Side-chain replacements in a minibinder against RimM

A tyrosine, set in a loop between a valine and a proline, was the landmark of this site on the target, ribosome maturation factor RimM from Anaerococcus. The structures were models and the effects on binding were predicted from them, so nothing was measured.

Target sequence: MRITVAEVITTHGIKGNVKVKSFSDYEKRFDKGSKVYIGDELLTIEDSFDQKGLKVIKFVEYNDINDSLKLVGKDITIEEEDLGELKEDEFYIYKLIGLDTYSNGQKVGKVKDVISGVYPNDVYVIETTDNKEILLPALKTVIKNVDIANNKIEVDNLRDYE

Starting binder, 81 residues: QLNEFQREQRKSRGRATKPGGDIEDLKKHFGDSFDKKVERLRKRLAKKGLDIDDPAAYTAESFDSAEEALVYFFYRRLKKQ

This is the structural model for those sequences.
């Protein structure tokens, strides 16, 4: 399964570099020698560096702006097994999608989505057993336990948050 | 826009998330501007034919930004208390 780790925003210079928006918290993701996909094309990172919240990436296979322009707007992906490990209290969003959602020991729904990039909190989208959607901020008092191994997430009861 | 936000959100599924803070942090974030943010949200939902007090507004597609979703959550929680 391929996971999106960046998006190509624009070209950088005339020698085939691109500027990308990273969706990855793994520090070595774009190191020299790393392999990534754009579409079905497997590319090798020759060099990368940070510039004002974006990454500038040079691919071995792309040496001219006329070719690298064709990458603009495309996703950079990797195979799932190459994602890397997170800290104990961190979770990849794609692993949260589809988890059975429990409140007070009862299944109330499943995780349909997680809206990221939201200050101050990310937002979980829970599809309830009666096919409604509930939006929960990712607060410690709201998202109580995440157990990916057992396909389970425990949340607070909205009516009893006090 | 929420549609642009939804497209970017799907691209972010390889991103990590971490539960953090509590309801008091959300309350401090909104501060004294909360009532104005609620009224702005009410008007925006009404343009989509949605009532802020109707549970049918509980979809990610109802909101133009994640901040609107947080305003909605806090508003609904206060009404239940």
């Amino acid at each position: 399964m391929r996971i999106t780790v960046a998006e190509v925003i624009t070209t950088h210079g005339i020698k085939g570099n691109v500027k990308v928006k990273s969706f990855s918290d793994y520090e070595k993701r774009f190191d020299k020698g790393s392999k990534v996909y754009i579409g079905d094309e497997l590319l090798t990172i020759e060099d990368s560096f940070d510039q004002k919240g974006l990454k500038v990436i040079k691919f071995v296979e792309y040496n001219d702006i006329n070719d690298s322009l064709k990458l603009v707007g495309k996703d950079i992906t990797i195979e799932e097994e190459d994602l890397g490990e997170l800290k104990e209290d961190e979770f990849y969003i794609y692993k949260l999608i589809g988890l059975d959602t429990y409140s007070n020991g009862q299944k109330v729904g499943k995780v349909k989505d997680v809206i990221s990039g939201v200050y101050p909190n990310d937002v979980y989208v829970i599809e309830t057993t009666d096919n409604k959607e509930i939006l929960l901020p990712a607060l410690k008092t709201v998202i109580k336990n995440v157990d990916i191994a057992n396909n389970k997430i425990e949340v607070d009861n909205l009516r009893d948050y006090e | 826009q929420l549609n642009e936000f939804q497209r970017e959100q799907r691209k972010s599924r390889g991103r990590a998330t971490k539960p953090g803070g509590d309801i008091e942090d959300l309350k401090k974030h909104f501060g004294d501007s909360f009532d104005k943010k609620v009224e702005r949200l009410r008007k925006r939902l009404a343009k989509k034919g949605l009532d802020i007090d109707d549970p049918a507004a509980y979809t990610a597609e109802s909101f133009d930004s994640a901040e609107e979703a947080l305003v909605y959550f806090f508003y609904r929680r206060l009404k239940k208390q």

In the starting model, binder helix 2 met that landmark, target Tyr119, while helix 1 lay near target Phe23 and Ile115. A short binder strand and the following loop formed backbone hydrogen bonds with the target, and helix 4 covered a nonpolar patch that included target Val118 and Pro137. Each step modified the incumbent, the best design so far, and was compared with it.

1. The binder bearing F63N+A66Y was predicted to stick about as well as the incumbent. Binder Phe63, in a loop, had rested on target Leu135, whereas the polar asparagine found no lasting partner. In helix 4, Tyr66 kept the alanine's contact with target Val118 and also reached Ile115. A nonpolar gain may have offset a nonpolar loss, and neither replacement was kept.

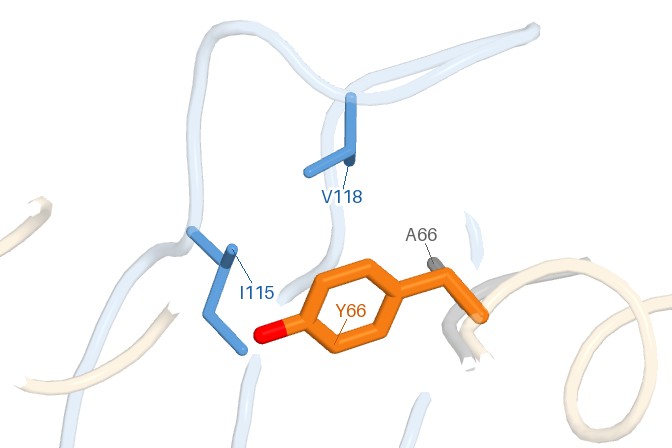
A66Y by target Ile115 and Val118, with the old binder laid onto the new pose, the old side chain gray, the new one orange and target residues blue. Each close-up shows one of several predicted models, with close polar atoms joined by dashes; some don't hold up in repeat predictions, and the text doesn't count them.

2. For F5H+T59G, the computed effect on binding was neutral. Binder Phe5 in helix 1 had leaned on target Ile115, and loop residue Thr59 on target Glu133. Histidine and glycine only grazed those partners, while binder Arg77 gained a salt bridge to target Asp156. Neither original side chain looked essential, and the incumbent stayed.

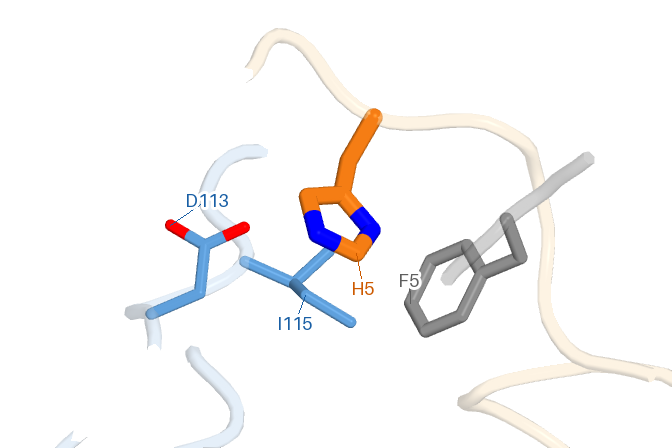
F5H by target Asp113 and Ile115, with the old binder laid onto the new pose.

3. F5T yielded a binder modelled as equivalent to the incumbent and was not kept. The small threonine lost the ring's contact with target Ile115, and binder Arg77 again paired with target Asp156. Either the aromatic contact was worth little or the new salt bridge made up for it.

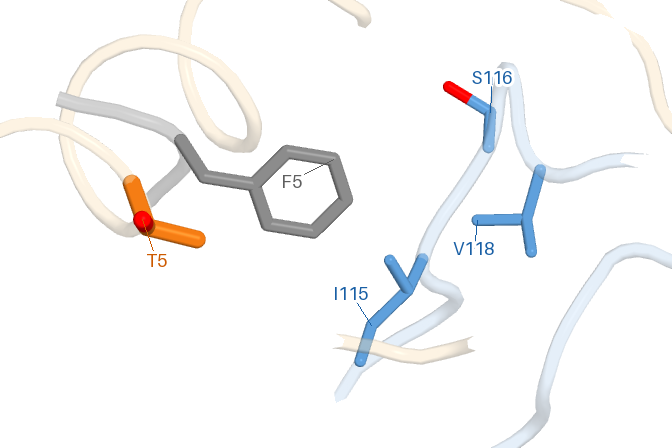
F5T with target Ile115, Ser116 and Val118.

4. With F5I+R15E, the binder was expected to hold about as well as the incumbent, which remained. Isoleucine, though nonpolar, made no stable target contact. On the binder strand, Glu15 lost the arginine's salt bridge to target Asp25 and hydrogen bond to Ser22, but kept its backbone bonds to target Phe23 and Ile93. Such bonds need no particular side chain, which may explain why reversing the charge was tolerated.

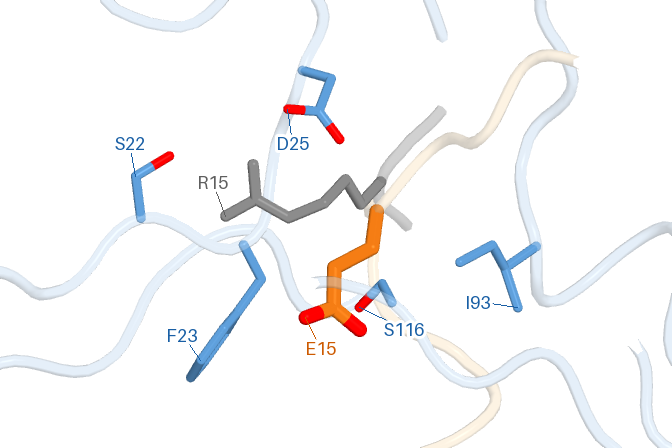
R15E among target Ser22, Phe23, Asp25 and Ile93.

5. The predicted effect of K11R+R15E was neutral, and the pair was set aside. Binder Lys11 in helix 1 had formed salt bridges with target Glu7 and Asp75; arginine, despite its matching charge, lay against target Ile97 instead. Binder Glu15 again kept its backbone pairing and lost the bridge to target Asp25. New backbone bonds from binder Ser12 and Gly14 to target Thr4 may have compensated.

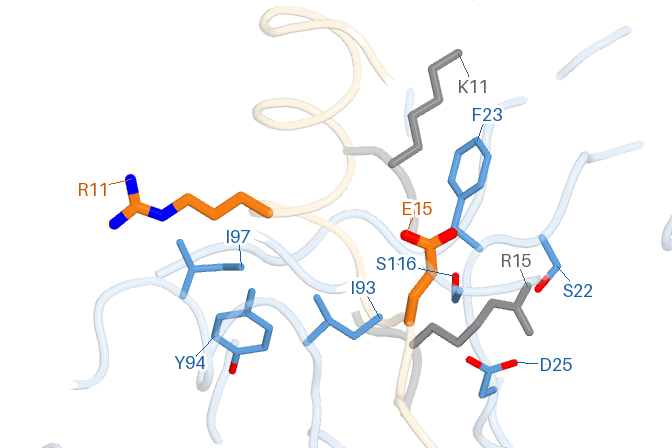
K11R+R15E with target Phe23, Asp25, Ile93 and Ile97.

6. D22P gave a looser predicted binder and was dropped. Binder Asp22, in the loop after the strand, had only brushed target Leu139, and the variant could not be placed reliably, so contacts did not explain the loss. The aspartate may have supported the loop shape that let binder Gly20 and Gly21 bond to the target backbone.

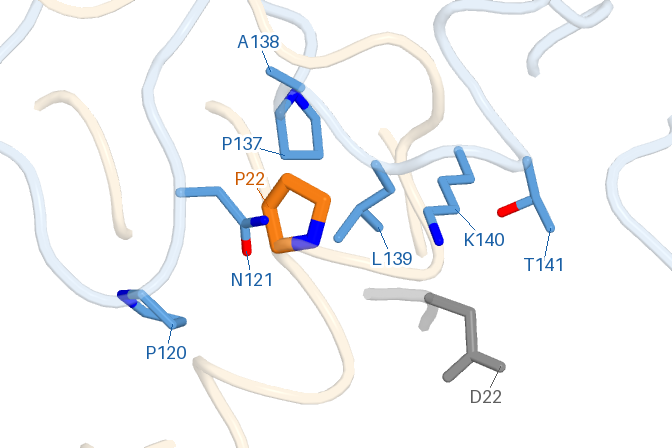
D22P laid onto the earlier design's pose, near target Ala138, Leu139, Lys140 and Thr141.

7. The binder carrying K11R+D22I was predicted to stick less well than the incumbent and was discarded. The replacements removed the lysine that paired with target Glu7 and Asp75 and put a branched, nonpolar residue in the loop. No dependable model of the complex emerged. Since K11R had been tolerated in step 5, suspicion fell on D22I, though it was not tested alone.

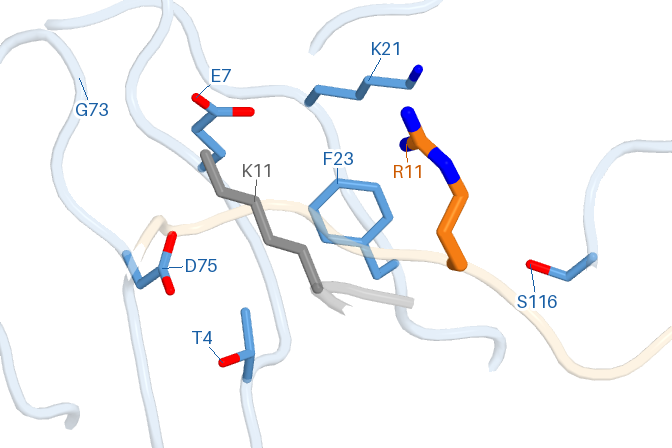
K11R laid onto the earlier design's pose, near target Glu7, Phe23 and Asp75.

8. E8F+R15K was computed to be neutral for binding and was not adopted. In binder helix 1, Phe8 traded the glutamate's salt bridge with target Lys21 for packing against that residue, and still touched target Phe23. Binder Lys15 preserved the positive charge and the bridge to target Asp25, but lost hydrogen bonds to the backbone of target Ser22 and Phe23.

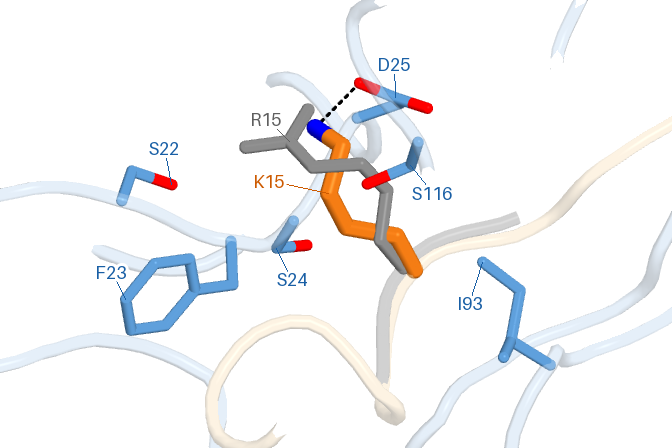
R15K with target Ser22, Phe23, Asp25 and Ile93.

9. T17N+G21L produced a binder expected to be looser, so the incumbent stood. Strand residue Thr17 had bonded to the backbone of target Phe91, touched Ile93 and hydrogen-bonded to Asp122. Binder Gly21 had paired with the backbone of target Lys140. The variant's placement was uncertain. Asparagine suits strands less than threonine, and leucine resists turns that glycine makes easily, so either could have been responsible.

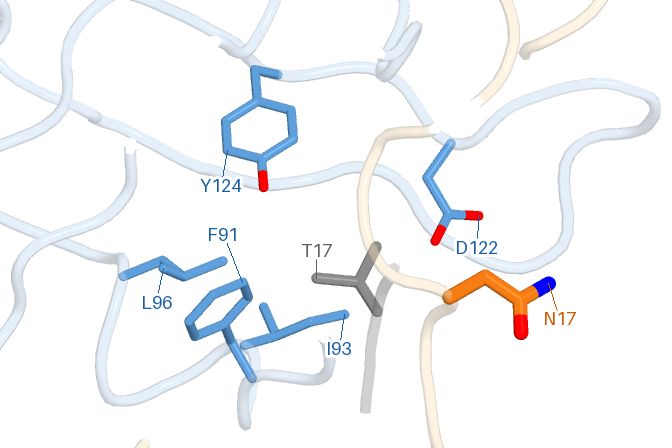
T17N laid onto the earlier design's pose, near target Phe91, Ile93 and Asp122.

10. The binder bearing R13Q+F73A was predicted to stick far better and became the incumbent. In the loop before the strand, Arg13 had engaged target Tyr94, Ile97 and Asp113; the uncharged glutamine instead met target Val5 and hydrogen-bonded to Ser24. In helix 4, Phe73 had touched target Pro137, Leu158 and Tyr161, whereas alanine sat against Leu135, Leu136 and Pro137. Binder Gly14 gained a backbone bond to target Ile93, and binder Arg15 moved from target Phe23 to Leu86 and Tyr92. Less bulk may have let the helix settle while the strand shifted, but neither replacement could be credited separately.

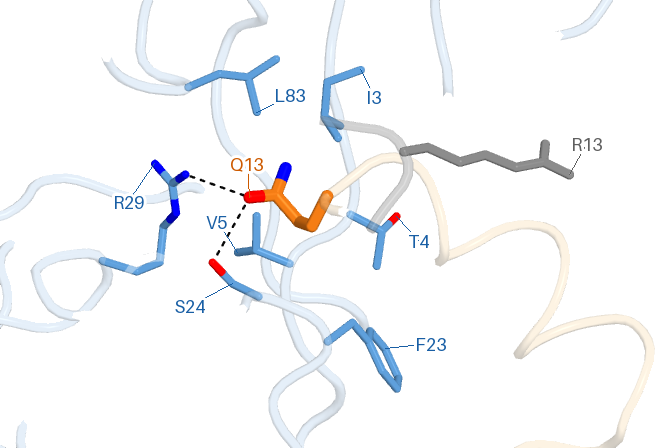
R13Q by target Ile3, Val5 and Ser24, with the old binder laid onto the new pose.

11. For A66P, the modelled effect on binding was neutral, and alanine was retained. Proline in helix 4 kept the contact with target Val118 and added Ile115, as tyrosine had in step 1. Proline often disrupts helices, but its place early in this one probably limited the cost. Reaching target Ile115 again brought no evident benefit.

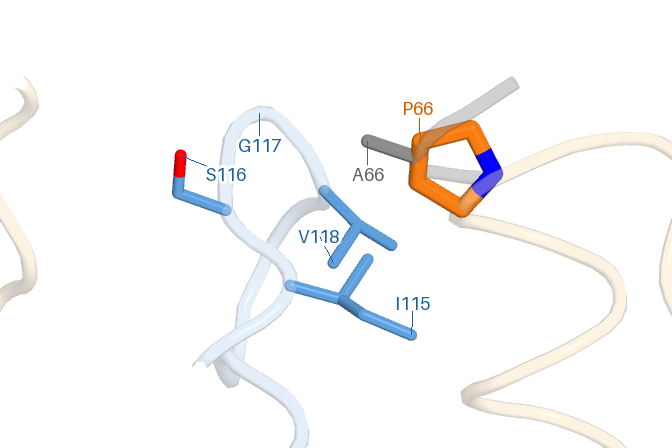
A66P with target Ile115, Ser116, Gly117 and Val118.

12. Y58I yielded a tighter predicted binder and was carried forward in the new incumbent. Tyrosine and isoleucine at this loop position both merely skimmed target Glu133, and elsewhere binder Gln13 stopped packing against target Ser24. The contacts did not explain the gain; an effect on the binder's own loop was one possibility.

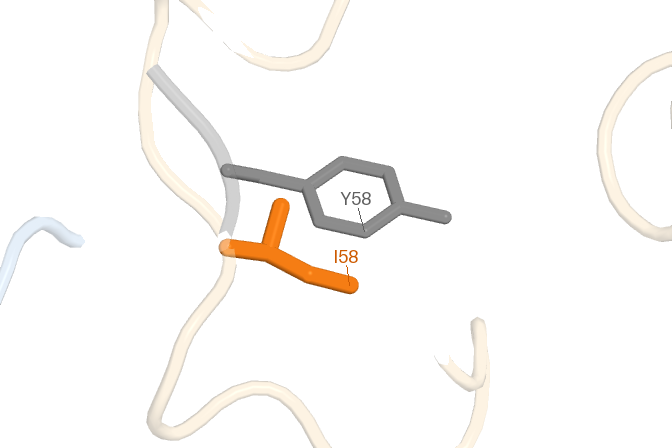
Y58I, with no target residue close enough to be drawn.

13. With R15K, the binder was expected to hold as well as the incumbent, which kept its arginine. Binder Arg15 by now formed salt bridges with target Asp25 and Glu90 and lay along Leu86, Glu90 and Tyr92. Lysine kept the packing without the bridges, suggesting, as the glutamate variants had, that charge pairing here added little.

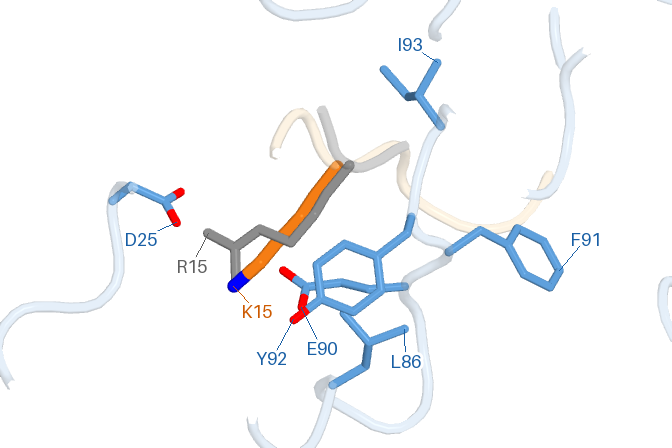
R15K among target Asp25, Leu86, Glu90 and Tyr92.

14. The computed effect of A66I+L70A was unfavorable for binding, and both helix 4 replacements were rejected. Binder Ile66 spread over target Ile115, Gly117 and Val118, but Ala70 kept only target Val118 and lost the leucine's reach to Val123. Binder Gly21 also lost its bond to target Lys140, and binder Arg77 its bridge to target Asp156. Moving bulk along the helix may have unsettled its fit.

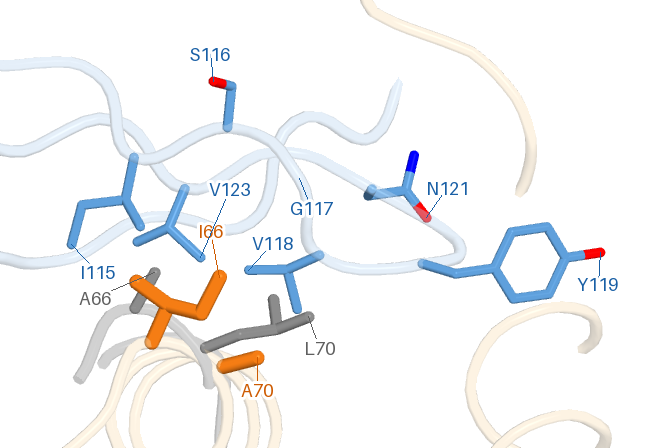
A66I+L70A with target Ile115, Gly117, Val118 and Val123.

15. D22F+A73N gave a binder predicted to be far looser and was not kept. Binder Phe22, like the aspartate, hardly reached target Leu139. Binder Asn73 hydrogen-bonded to the backbone of target Leu135 and touched Pro137 and Tyr161, but gave up the alanine's packing on Leu135 and Leu136. The backbone bond from binder Gly14 to target Ile93 also disappeared. A polar amide on a greasy patch, a disturbed loop, or both could have done the damage.

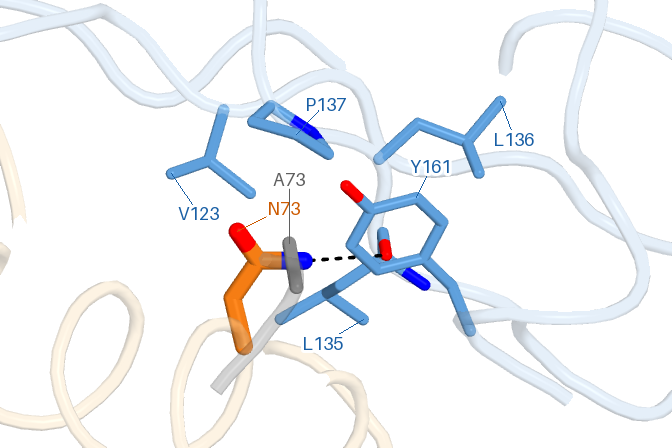
A73N with target Leu135, Leu136, Pro137 and Tyr161.

The best design overall was the incumbent from step 12, carrying R13Q+Y58I+F73A. It was predicted to bind far better than the start, and its interface was modelled with confidence.

Final binder: QLNEFQREQRKSQGRATKPGGDIEDLKKHFGDSFDKKVERLRKRLAKKGLDIDDPAAITAESFDSAEEALVYAFYRRLKKQ

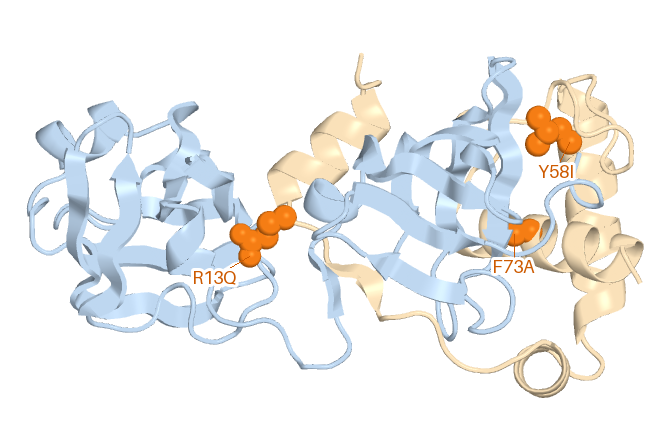
The final complex, with the target pale blue, the binder pale orange and the side chains that differ from the start as orange spheres.

Against this target, the predictions favored backbone pairing joined to well-fitted nonpolar packing. Binder Gly14 and Ala16 paired with target Ile93 and Phe91, and binder Gly20 and Gly21 with target Ala138 and Lys140. Binder His29, never varied, met target Tyr119. In helix 4, the preferred design had a long aliphatic Leu70 over target Val118 and Val123, a small Ala73 against target Leu135 to Pro137, and positive Arg77 and Lys80 beside target Asp156. Uncharged Gln13 in the binder was favored together with Ala73, and aliphatic Ile58 helped for unclear reasons. Binder positions 5 and 15 tolerated varied chemistry, and extra bulk at 66 brought no gain. The predictions argued against exchanging binder Asp22 for proline or a hydrophobic residue and, on the evidence of paired replacements only, against disturbing Thr17 and Gly21, shortening Leu70 or placing a polar amide at 73.